# An antibody Fv against Yersinia MyfA

The surface this Fv covers on MyfA, a fimbrial protein of Yersinia, is built mostly from strands, with tryptophans set among acidic and polar side chains. Nothing here is measured in the lab: both the structures and the effects are computed predictions.

MyfA: MNMKKFVKKPLAIAVLMLASGGMVNMVHAEPTVINSKDISATKTVKEGGSFSVEFKATENEIVSGKLDADTPAFHLVMSDSGEHKGWNVRPTGASEGGQMVSADGTRVDLHTNELSWDNDHWWIDDGSERVEATFFLAAGDEVKAGEYQFTGRVEEYVE

Starting Fv: VH: EVQLLESGGGLVQPGGSLRLSCAASGFTFSKHIMAWVRQAPGKGLEWVSRIRGSSGFTHYADSVKGRFTISRDNSKNTLYLQMNSLRAEDTAVYYCAGLAGPSDRGIRGPPYNFFAHWGQGTLVTVSS VL: DIQMTQSPSSLSASVGDRVTITCRASQSISYYLAWYQQKPGKAPKLLIYKASYLATGVPSRFSGSGSGTEFSLTISGLQPDDFATYYCQQSNSLPWTFGQGTKVEIK

A model of the two together, with the target as the first chain:
Amino acid sequence: MNMKKFVKKPLAIAVLMLASGGMVNMVHAEPTVINSKDISATKTVKEGGSFSVEFKATENEIVSGKLDADTPAFHLVMSDSGEHKGWNVRPTGASEGGQMVSADGTRVDLHTNELSWDNDHWWIDDGSERVEATFFLAAGDEVKAGEYQFTGRVEEYVE
Amino acid sequence: EVQLLESGGGLVQPGGSLRLSCAASGFTFSKHIMAWVRQAPGKGLEWVSRIRGSSGFTHYADSVKGRFTISRDNSKNTLYLQMNSLRAEDTAVYYCAGLAGPSDRGIRGPPYNFFAHWGQGTLVTVSS
Amino acid sequence: DIQMTQSPSSLSASVGDRVTITCRASQSISYYLAWYQQKPGKAPKLLIYKASYLATGVPSRFSGSGSGTEFSLTISGLQPDDFATYYCQQSNSLPWTFGQGTKVEIK
Repeated sequence: MNMKKFVKKPLAIAVLMLASGGMVNMVHAEPTVINSKDISATKTVKEGGSFSVEFKATENEIVSGKLDADTPAFHLVMSDSGEHKGWNVRPTGASEGGQMVSADGTRVDLHTNELSWDNDHWWIDDGSERVEATFFLAAGDEVKAGEYQFTGRVEEYVE
Repeated sequence: EVQLLESGGGLVQPGGSLRLSCAASGFTFSKHIMAWVRQAPGKGLEWVSRIRGSSGFTHYADSVKGRFTISRDNSKNTLYLQMNSLRAEDTAVYYCAGLAGPSDRGIRGPPYNFFAHWGQGTLVTVSS
Repeated sequence: DIQMTQSPSSLSASVGDRVTITCRASQSISYYLAWYQQKPGKAPKLLIYKASYLATGVPSRFSGSGSGTEFSLTISGLQPDDFATYYCQQSNSLPWTFGQGTKVEIK
């Protein structure tokens, strides 16, 4: 059993097709219902070619202290089926410089292997419909316990 | 192993032109901001220009703006500097340099606004 | 533009000495400072980034410190291989600017 704290908002796609027993009273008698449970799910169909961004904390738990490995913290997905050249990811506010920040002002650097850096923001020239990046804390960094926030802006560019 | 190899330096008269090239290998060239840094004889380092991406997002030092053009060809892993209207003050060793980027193991960014990779330099002499 | 001023311009020291080079920025650059080592006839080499992080393969006798406008590079236990010119560079904003250099001579 995984003991890690895990908060994830899955895409809620569920179609559950249950036939009553399948083998019960095939042709003539109505079955006696002894249990029932209503089921429901929603499937969202999005407009084709839409711009979308998903940014969320990763599922893993991070324990305070000196990190013994590169440790994921956030995951970013940037999507557009329309033509584009690439993406900028700009840290904003307290996160300027590419950091997550706790309420007491403790700052921890975020790193990624998928995006490059230009002066004050991450960037990638990638015209693919979907671009993903994992932001992680570096092995060897000392991290205090706390609730950390990253704020930023995603920009799609065509030139 | 990262390598940057400059070429195209030489002796040129004032008002002349030169084109420098830098062949890059050992890293994902297209993911790194590339730059030119120069050093006049007996002097310190001066940033000249930098370029991001295939051909966009260029910046120049005021001393070369309008005379120098930085470009790159990511399909050839090559950085260029077109130098026009050369002056005696442009006499220097010109270094091809790469900023740190995501392919540099052991470097903790961001920011990556520092020169992790350097070529050997090529000498440009502007003299009558 | 942010001007970077190094002190001293040169120094002479013996093997085993502790030397300190300072770099002052004309305005705050937070911790966005790098140090480079350059030996005669060679390209610069990244030594320290983000004021205090050692680049890969740099000996632990090198250390950097500071934030804001004042920074230092310290060599503890100077070795013959450390005979070079050292440059600081601010990485806070374009144009990226360097200090004028500090020449370290072994005596």

Numbering is sequential along each chain. Antibody residues are marked heavy or light, and the rest belong to MyfA.

At the start, heavy Arg50 and heavy Arg52 in CDR-H2 form salt bridges with Asp118. CDR-H3 lies across Trp117 and reaches Asp141, while the light chain meets Gln99 and Asp109. Each variant is built on and compared with the current lead, initially this Fv.

## CDR-H2 beside Tyr157 and Trp123

Heavy Phe57→Ser has a strongly negative predicted effect. The phenylalanine rests against Tyr157, an aromatic contact that serine probably cannot replace, although the variant cannot be placed reliably on MyfA.

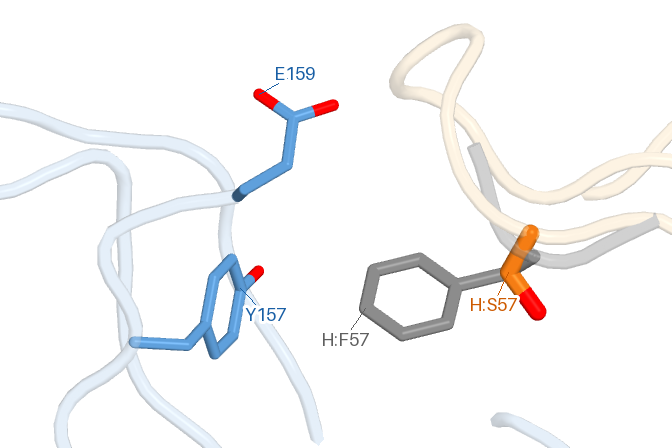
Heavy Phe57→Ser is overlaid on the earlier pose near Tyr157 and Glu159, with the old side chain gray, the new one orange and MyfA residues blue. Here and below, any dashes link polar atoms that lie close in one sampled model; the discussion ignores those that don't recur across predictions.

For heavy Gly53→Ile, the predicted effect is also strongly negative. The glycine just brushes Trp123 and Asp125, so a branched side chain may not fit, but there is no trustworthy pose to confirm that.

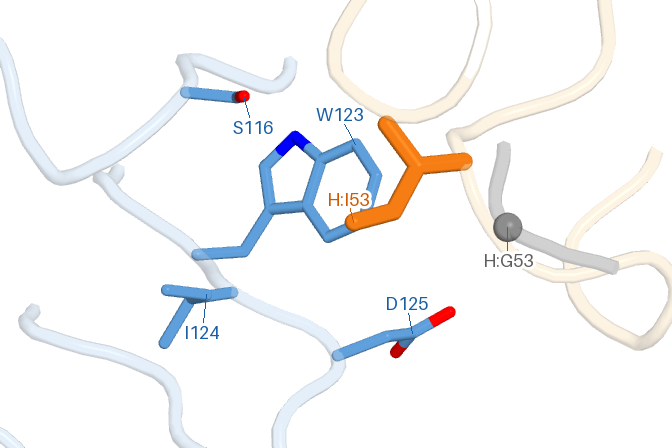
Heavy Gly53→Ile is overlaid on the earlier pose near Trp123 and Asp125.

## CDR-H3 and the strand carrying Trp117 and Asp118

Heavy Tyr112→Ser is neutral in the prediction and is not kept. Serine only grazes Trp117, where tyrosine packs, while heavy Pro110 gains contact with Asp109. The ring seems dispensable.

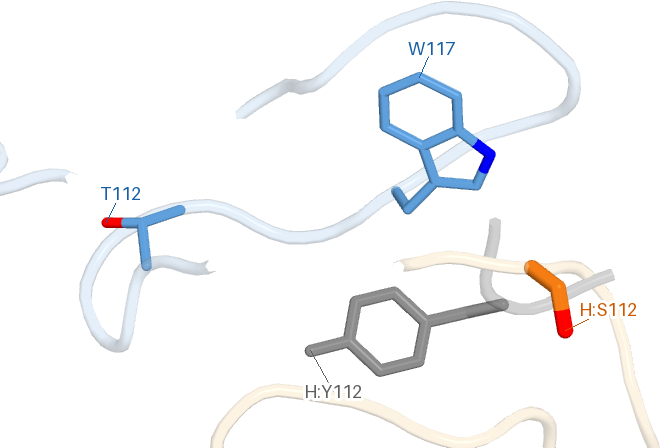
Heavy Tyr112→Ser is shown with Thr112 and Trp117 of MyfA.

Combining heavy Arg52→Glu + heavy Gly109→Phe + heavy Pro111→Leu gives a strongly negative predicted effect. In the current lead, the arginine pairs with Asp118 and hydrogen-bonds to Asn88, His121 and Tyr157, the glycine backbone bonds to His111, and the proline lies on Trp117. An acid facing Asp118 is a plausible culprit, but the variant's placement is uncertain and no change is isolated.

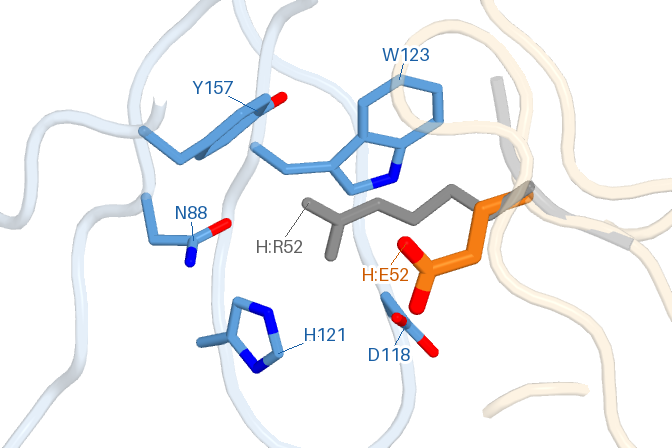
Heavy Arg52→Glu is overlaid on the earlier pose among Asn88, Asp118, His121 and Tyr157.

With heavy Pro111→Val, the predicted effect is positive, and this becomes the current lead. Valine keeps the Trp117 contact and adds Gly97. Heavy Pro110 reaches Asp109 and the heavy Ser54 backbone bonds to Lys85; together these gains apparently outweigh a lost bond from heavy Gly109 to His111.

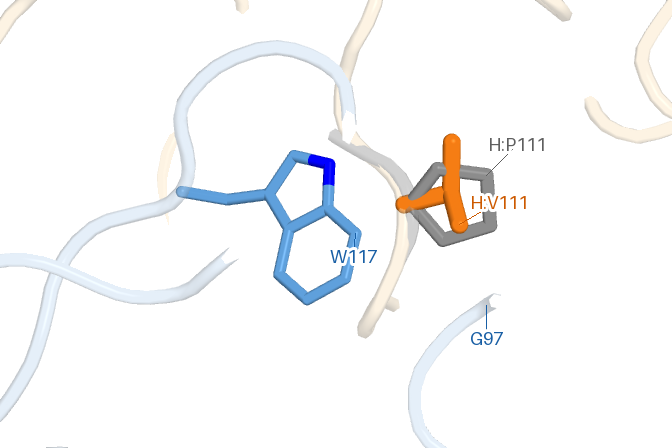
Heavy Pro111→Val is shown with Gly97 and Trp117.

The predicted effect of heavy Arg108→Ile is negative. A salt bridge with Asp141 gives way to packing against His111, seemingly a poor trade. Heavy Val111 also leaves Gly97, though heavy Ile33 gains Trp123.

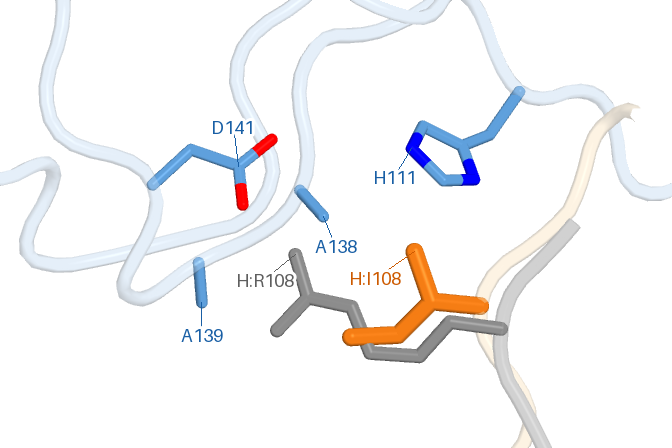
Heavy Arg108→Ile is shown with His111 and Asp141.

Heavy Arg52→Pro + heavy Pro102→Ser + heavy Pro110→Met has a large negative predicted effect and yields no dependable pose. It removes the arginine at Asp118, one proline lying on Ser116, and another nestled against Gly98, Asp109, Trp117 and Trp122. Any of these losses could be responsible.

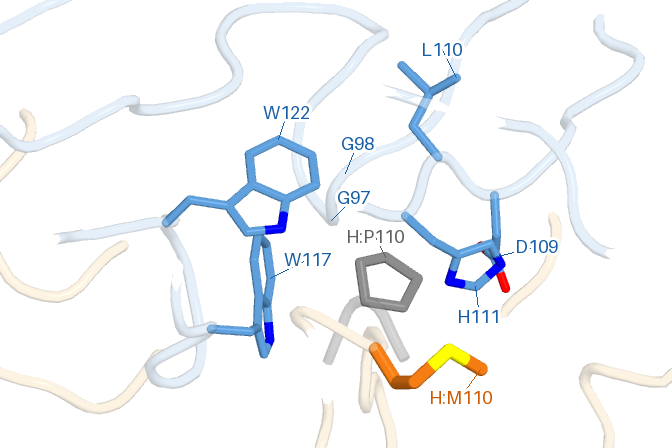
Heavy Pro110→Met is shown with Gly98, Asp109, Trp117 and Trp122.

For heavy Ser55→Pro + heavy Val111→Pro + heavy Ala116→Gly, the prediction is strongly negative. The serine skims Lys85 and Glu159, the alanine has no consistent target contact, and replacing valine undoes the earlier gain. Proline might also distort CDR-H2, but without a reliable pose the cause stays open.

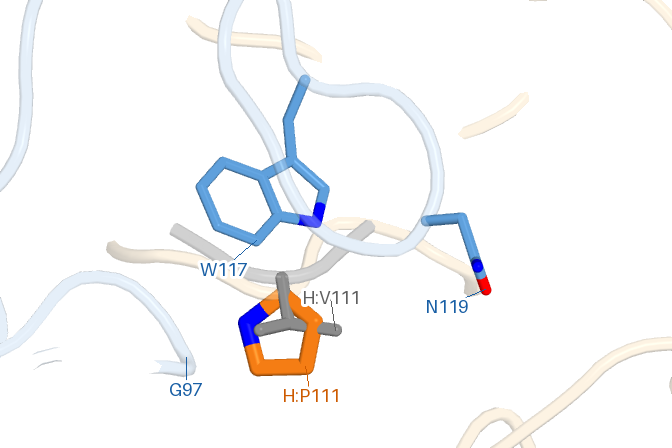
Heavy Val111→Pro is shown with Gly97, Trp117 and Asn119.

Heavy Arg108→Asn + heavy Pro110→Asn + heavy Tyr112→Arg brings a negative predicted effect. Glancing contacts replace the Asp141 salt bridge and the packing on Trp117 and Trp122, and heavy Val111 loses its packing too. Taken together, these polar side chains seem ill suited to the tryptophan patch.

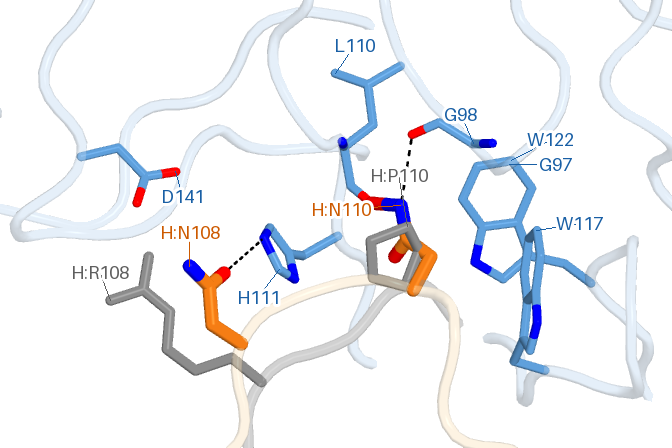
Heavy Arg108→Asn + heavy Pro110→Asn is shown with Trp117, Trp122 and Asp141.

## The heavy-chain rim

Heavy Gly106→Lys has a neutral predicted effect and is not carried forward. Neither residue makes a consistent contact with MyfA in this pose, which may explain the indifference.

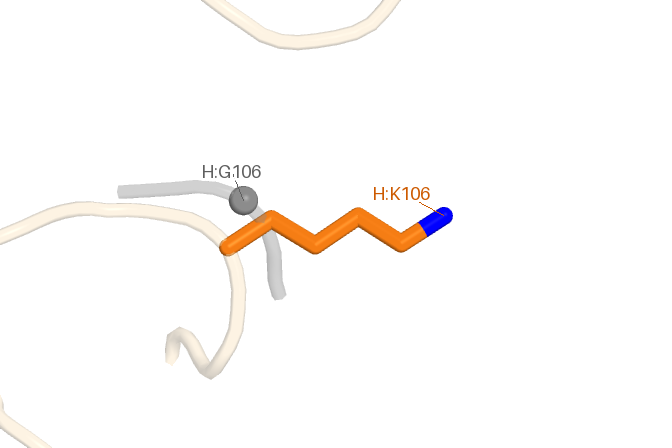
Heavy Gly106→Lys is shown with the old binder overlaid on the new pose and no MyfA residue near enough to draw.

With heavy Ser55→Gly, the predicted effect is strongly negative, and the Fv has no convincing placement. The serine's faint contacts with Lys85 and Glu159 do not explain so large a loss; perhaps glycine loosens the CDR-H2 turn.

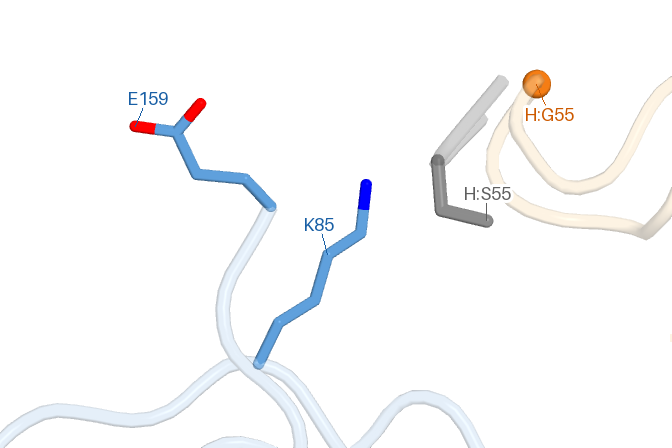
Heavy Ser55→Gly is overlaid on the earlier pose near Lys85 and Glu159.

Heavy Ser30→Arg, in CDR-H1, has a positive predicted effect and joins the current lead. Both residues merely brush Trp123, and the bond from heavy Ser54 to Lys85 disappears, so the contacts leave this gain unexplained.

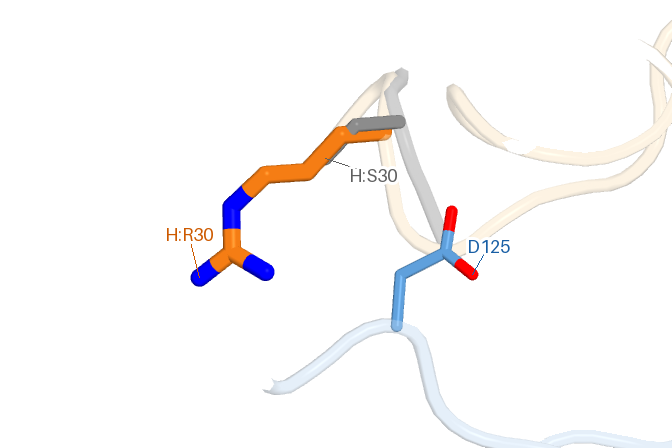
Heavy Ser30→Arg is shown with Asp125.

## CDR-H3 along His111 and Thr112

Repeated on the current lead, heavy Arg108→Ile has a strongly negative predicted effect. Again His111 packing replaces the Asp141 salt bridge. This time light Leu94 also loses its packing on Asn119, while heavy Pro102 gains contact with MyfA Asn113.

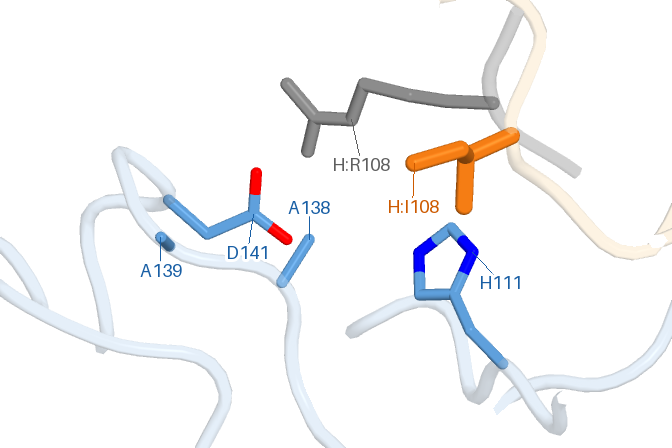
Heavy Arg108→Ile is shown with His111, Ala138, Ala139 and Asp141.

For heavy Arg108→Ile + heavy Val111→Gly + heavy Tyr112→Asp, the predicted effect is positive, and all three enter the current lead. The pose shifts. In place of the Asp141 salt bridge, isoleucine packs against Ser116 and Trp117, and its backbone hydrogen-bonds to the Thr112 backbone and to Trp122. The glycine and aspartate give up their predecessors' packing on Trp117.

Elsewhere, heavy Arg30 bonds to the Asp125 backbone and heavy Lys31 pairs with Glu114, while light Lys50 loses its salt bridge to Asp109. Since isoleucine alone is unfavorable twice, its smaller neighbors may let the loop resettle and bring it onto Trp117.

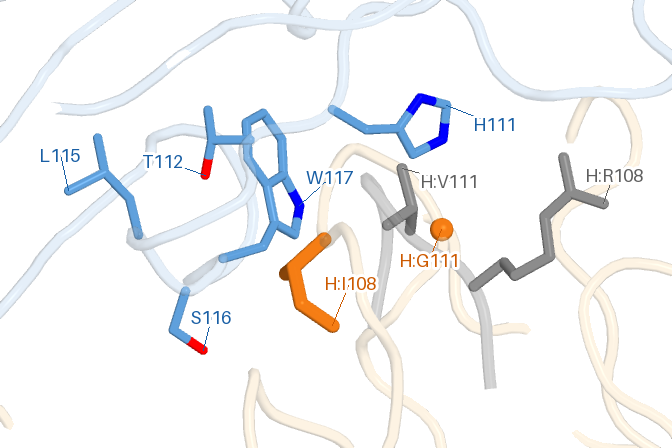
Heavy Arg108→Ile + heavy Val111→Gly is shown near Thr112, Ser116 and Trp117, with the old binder overlaid on the new pose.

Heavy Ser54→Ala + heavy Gly109→Thr + light Tyr31→Phe is strongly negative in the prediction. The serine's backbone bond to Asp125 disappears, as does the tyrosine's bond to Asp109, for which phenylalanine lacks the hydroxyl. Threonine, like glycine, only skims His111 and Trp117, but nearby heavy Ile107 loses its packing on MyfA Thr112 and Asn113. Lost hydrogen bonds and a disturbed loop may both contribute.

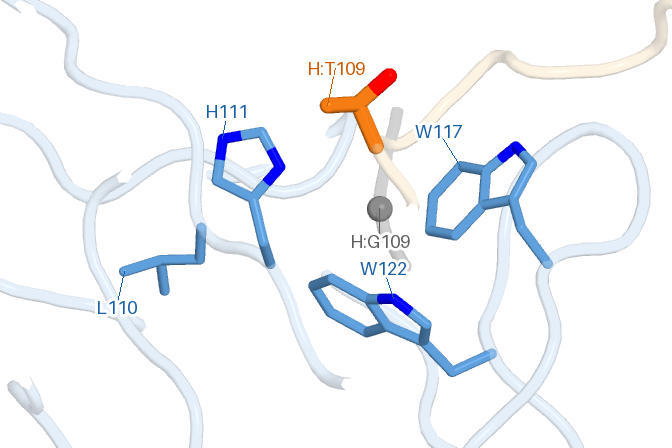
Heavy Gly109→Thr is shown with His111, Trp117 and Trp122.

On the shifted pose, heavy Gly106→Lys has a positive predicted effect and is kept. Both residues only graze MyfA Thr112 and Asn113, and the CDR-H1 links to Asp125 and Glu114 are lost, so the contacts do not account for the gain. Attraction to nearby Asp70 is conceivable, though no salt bridge appears.

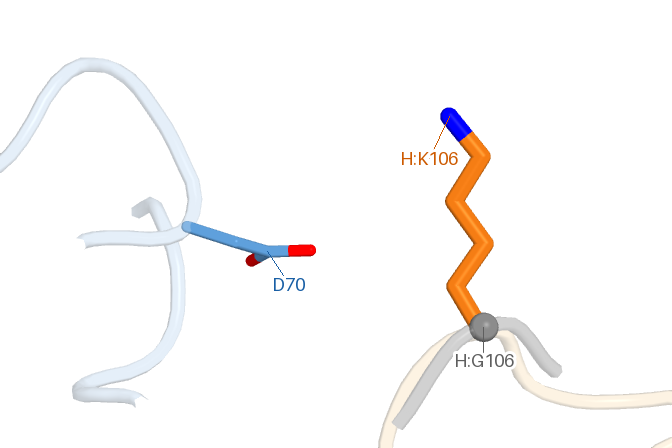
Heavy Gly106→Lys is shown with Asp70.

## CDR-H2 at Asp118

Heavy Arg52→Lys gives a negative predicted effect. Lysine keeps the bonds to Asn88 and His121 and the packing on Asp118 and Trp123, but loses the salt bridge and the Tyr157 bond, and sits near the like charge of Arg90. Arginine's broad guanidinium group probably serves more partners than a single amine can.

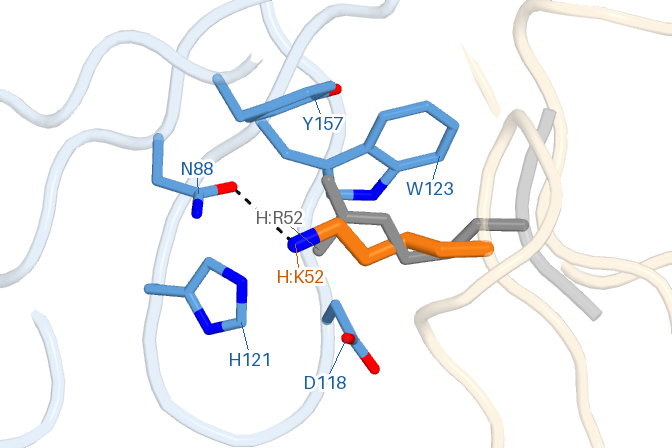
Heavy Arg52→Lys is shown with Asn88, Asp118, His121 and Tyr157.

## The whole interface

The best design carries heavy Ser30→Arg + heavy Gly106→Lys + heavy Arg108→Ile + heavy Pro111→Gly + heavy Tyr112→Asp. Relative to the start, the predicted effect is strongly positive, and the interface is modelled with confidence.

Its sequence: VH: EVQLLESGGGLVQPGGSLRLSCAASGFTFRKHIMAWVRQAPGKGLEWVSRIRGSSGFTHYADSVKGRFTISRDNSKNTLYLQMNSLRAEDTAVYYCAGLAGPSDRKIIGPGDNFFAHWGQGTLVTVSS VL: DIQMTQSPSSLSASVGDRVTITCRASQSISYYLAWYQQKPGKAPKLLIYKASYLATGVPSRFSGSGSGTEFSLTISGLQPDDFATYYCQQSNSLPWTFGQGTKVEIK

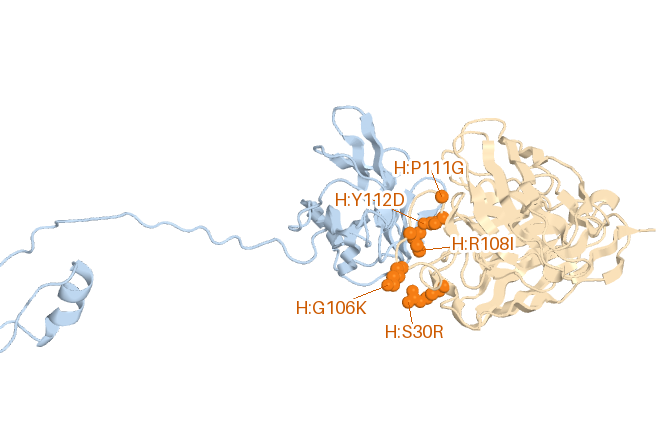
The final complex shows MyfA in pale blue and the Fv in pale orange, with side chains that differ from the start as orange spheres.

The predictions favor an intact CDR-H2: heavy Arg50 and heavy Arg52 at Asp118, an aromatic ring at heavy 57 against Tyr157, and heavy Gly53 and heavy Ser55 in the turn. Beside it, heavy Ile33 covers Asp118 and Trp123.

In CDR-H3 they favor nonpolar packing, with heavy Ile107 against His111 and Phe136, and heavy Ile108 and heavy Pro110 on Trp117. Heavy Ile108 is favored only alongside heavy Gly111 and heavy Asp112, and heavy Lys106 only on the later, shifted design. Heavy Arg30 helps at the rim for unclear reasons. Light Tyr31 and light Tyr32 supply hydrogen bonds to Asp109, and light Lys50 to His111.

They argue against replacing heavy Arg52, even with lysine, making several residues over the tryptophan patch polar at once, or giving up the Asp141 salt bridge without reseating the loop.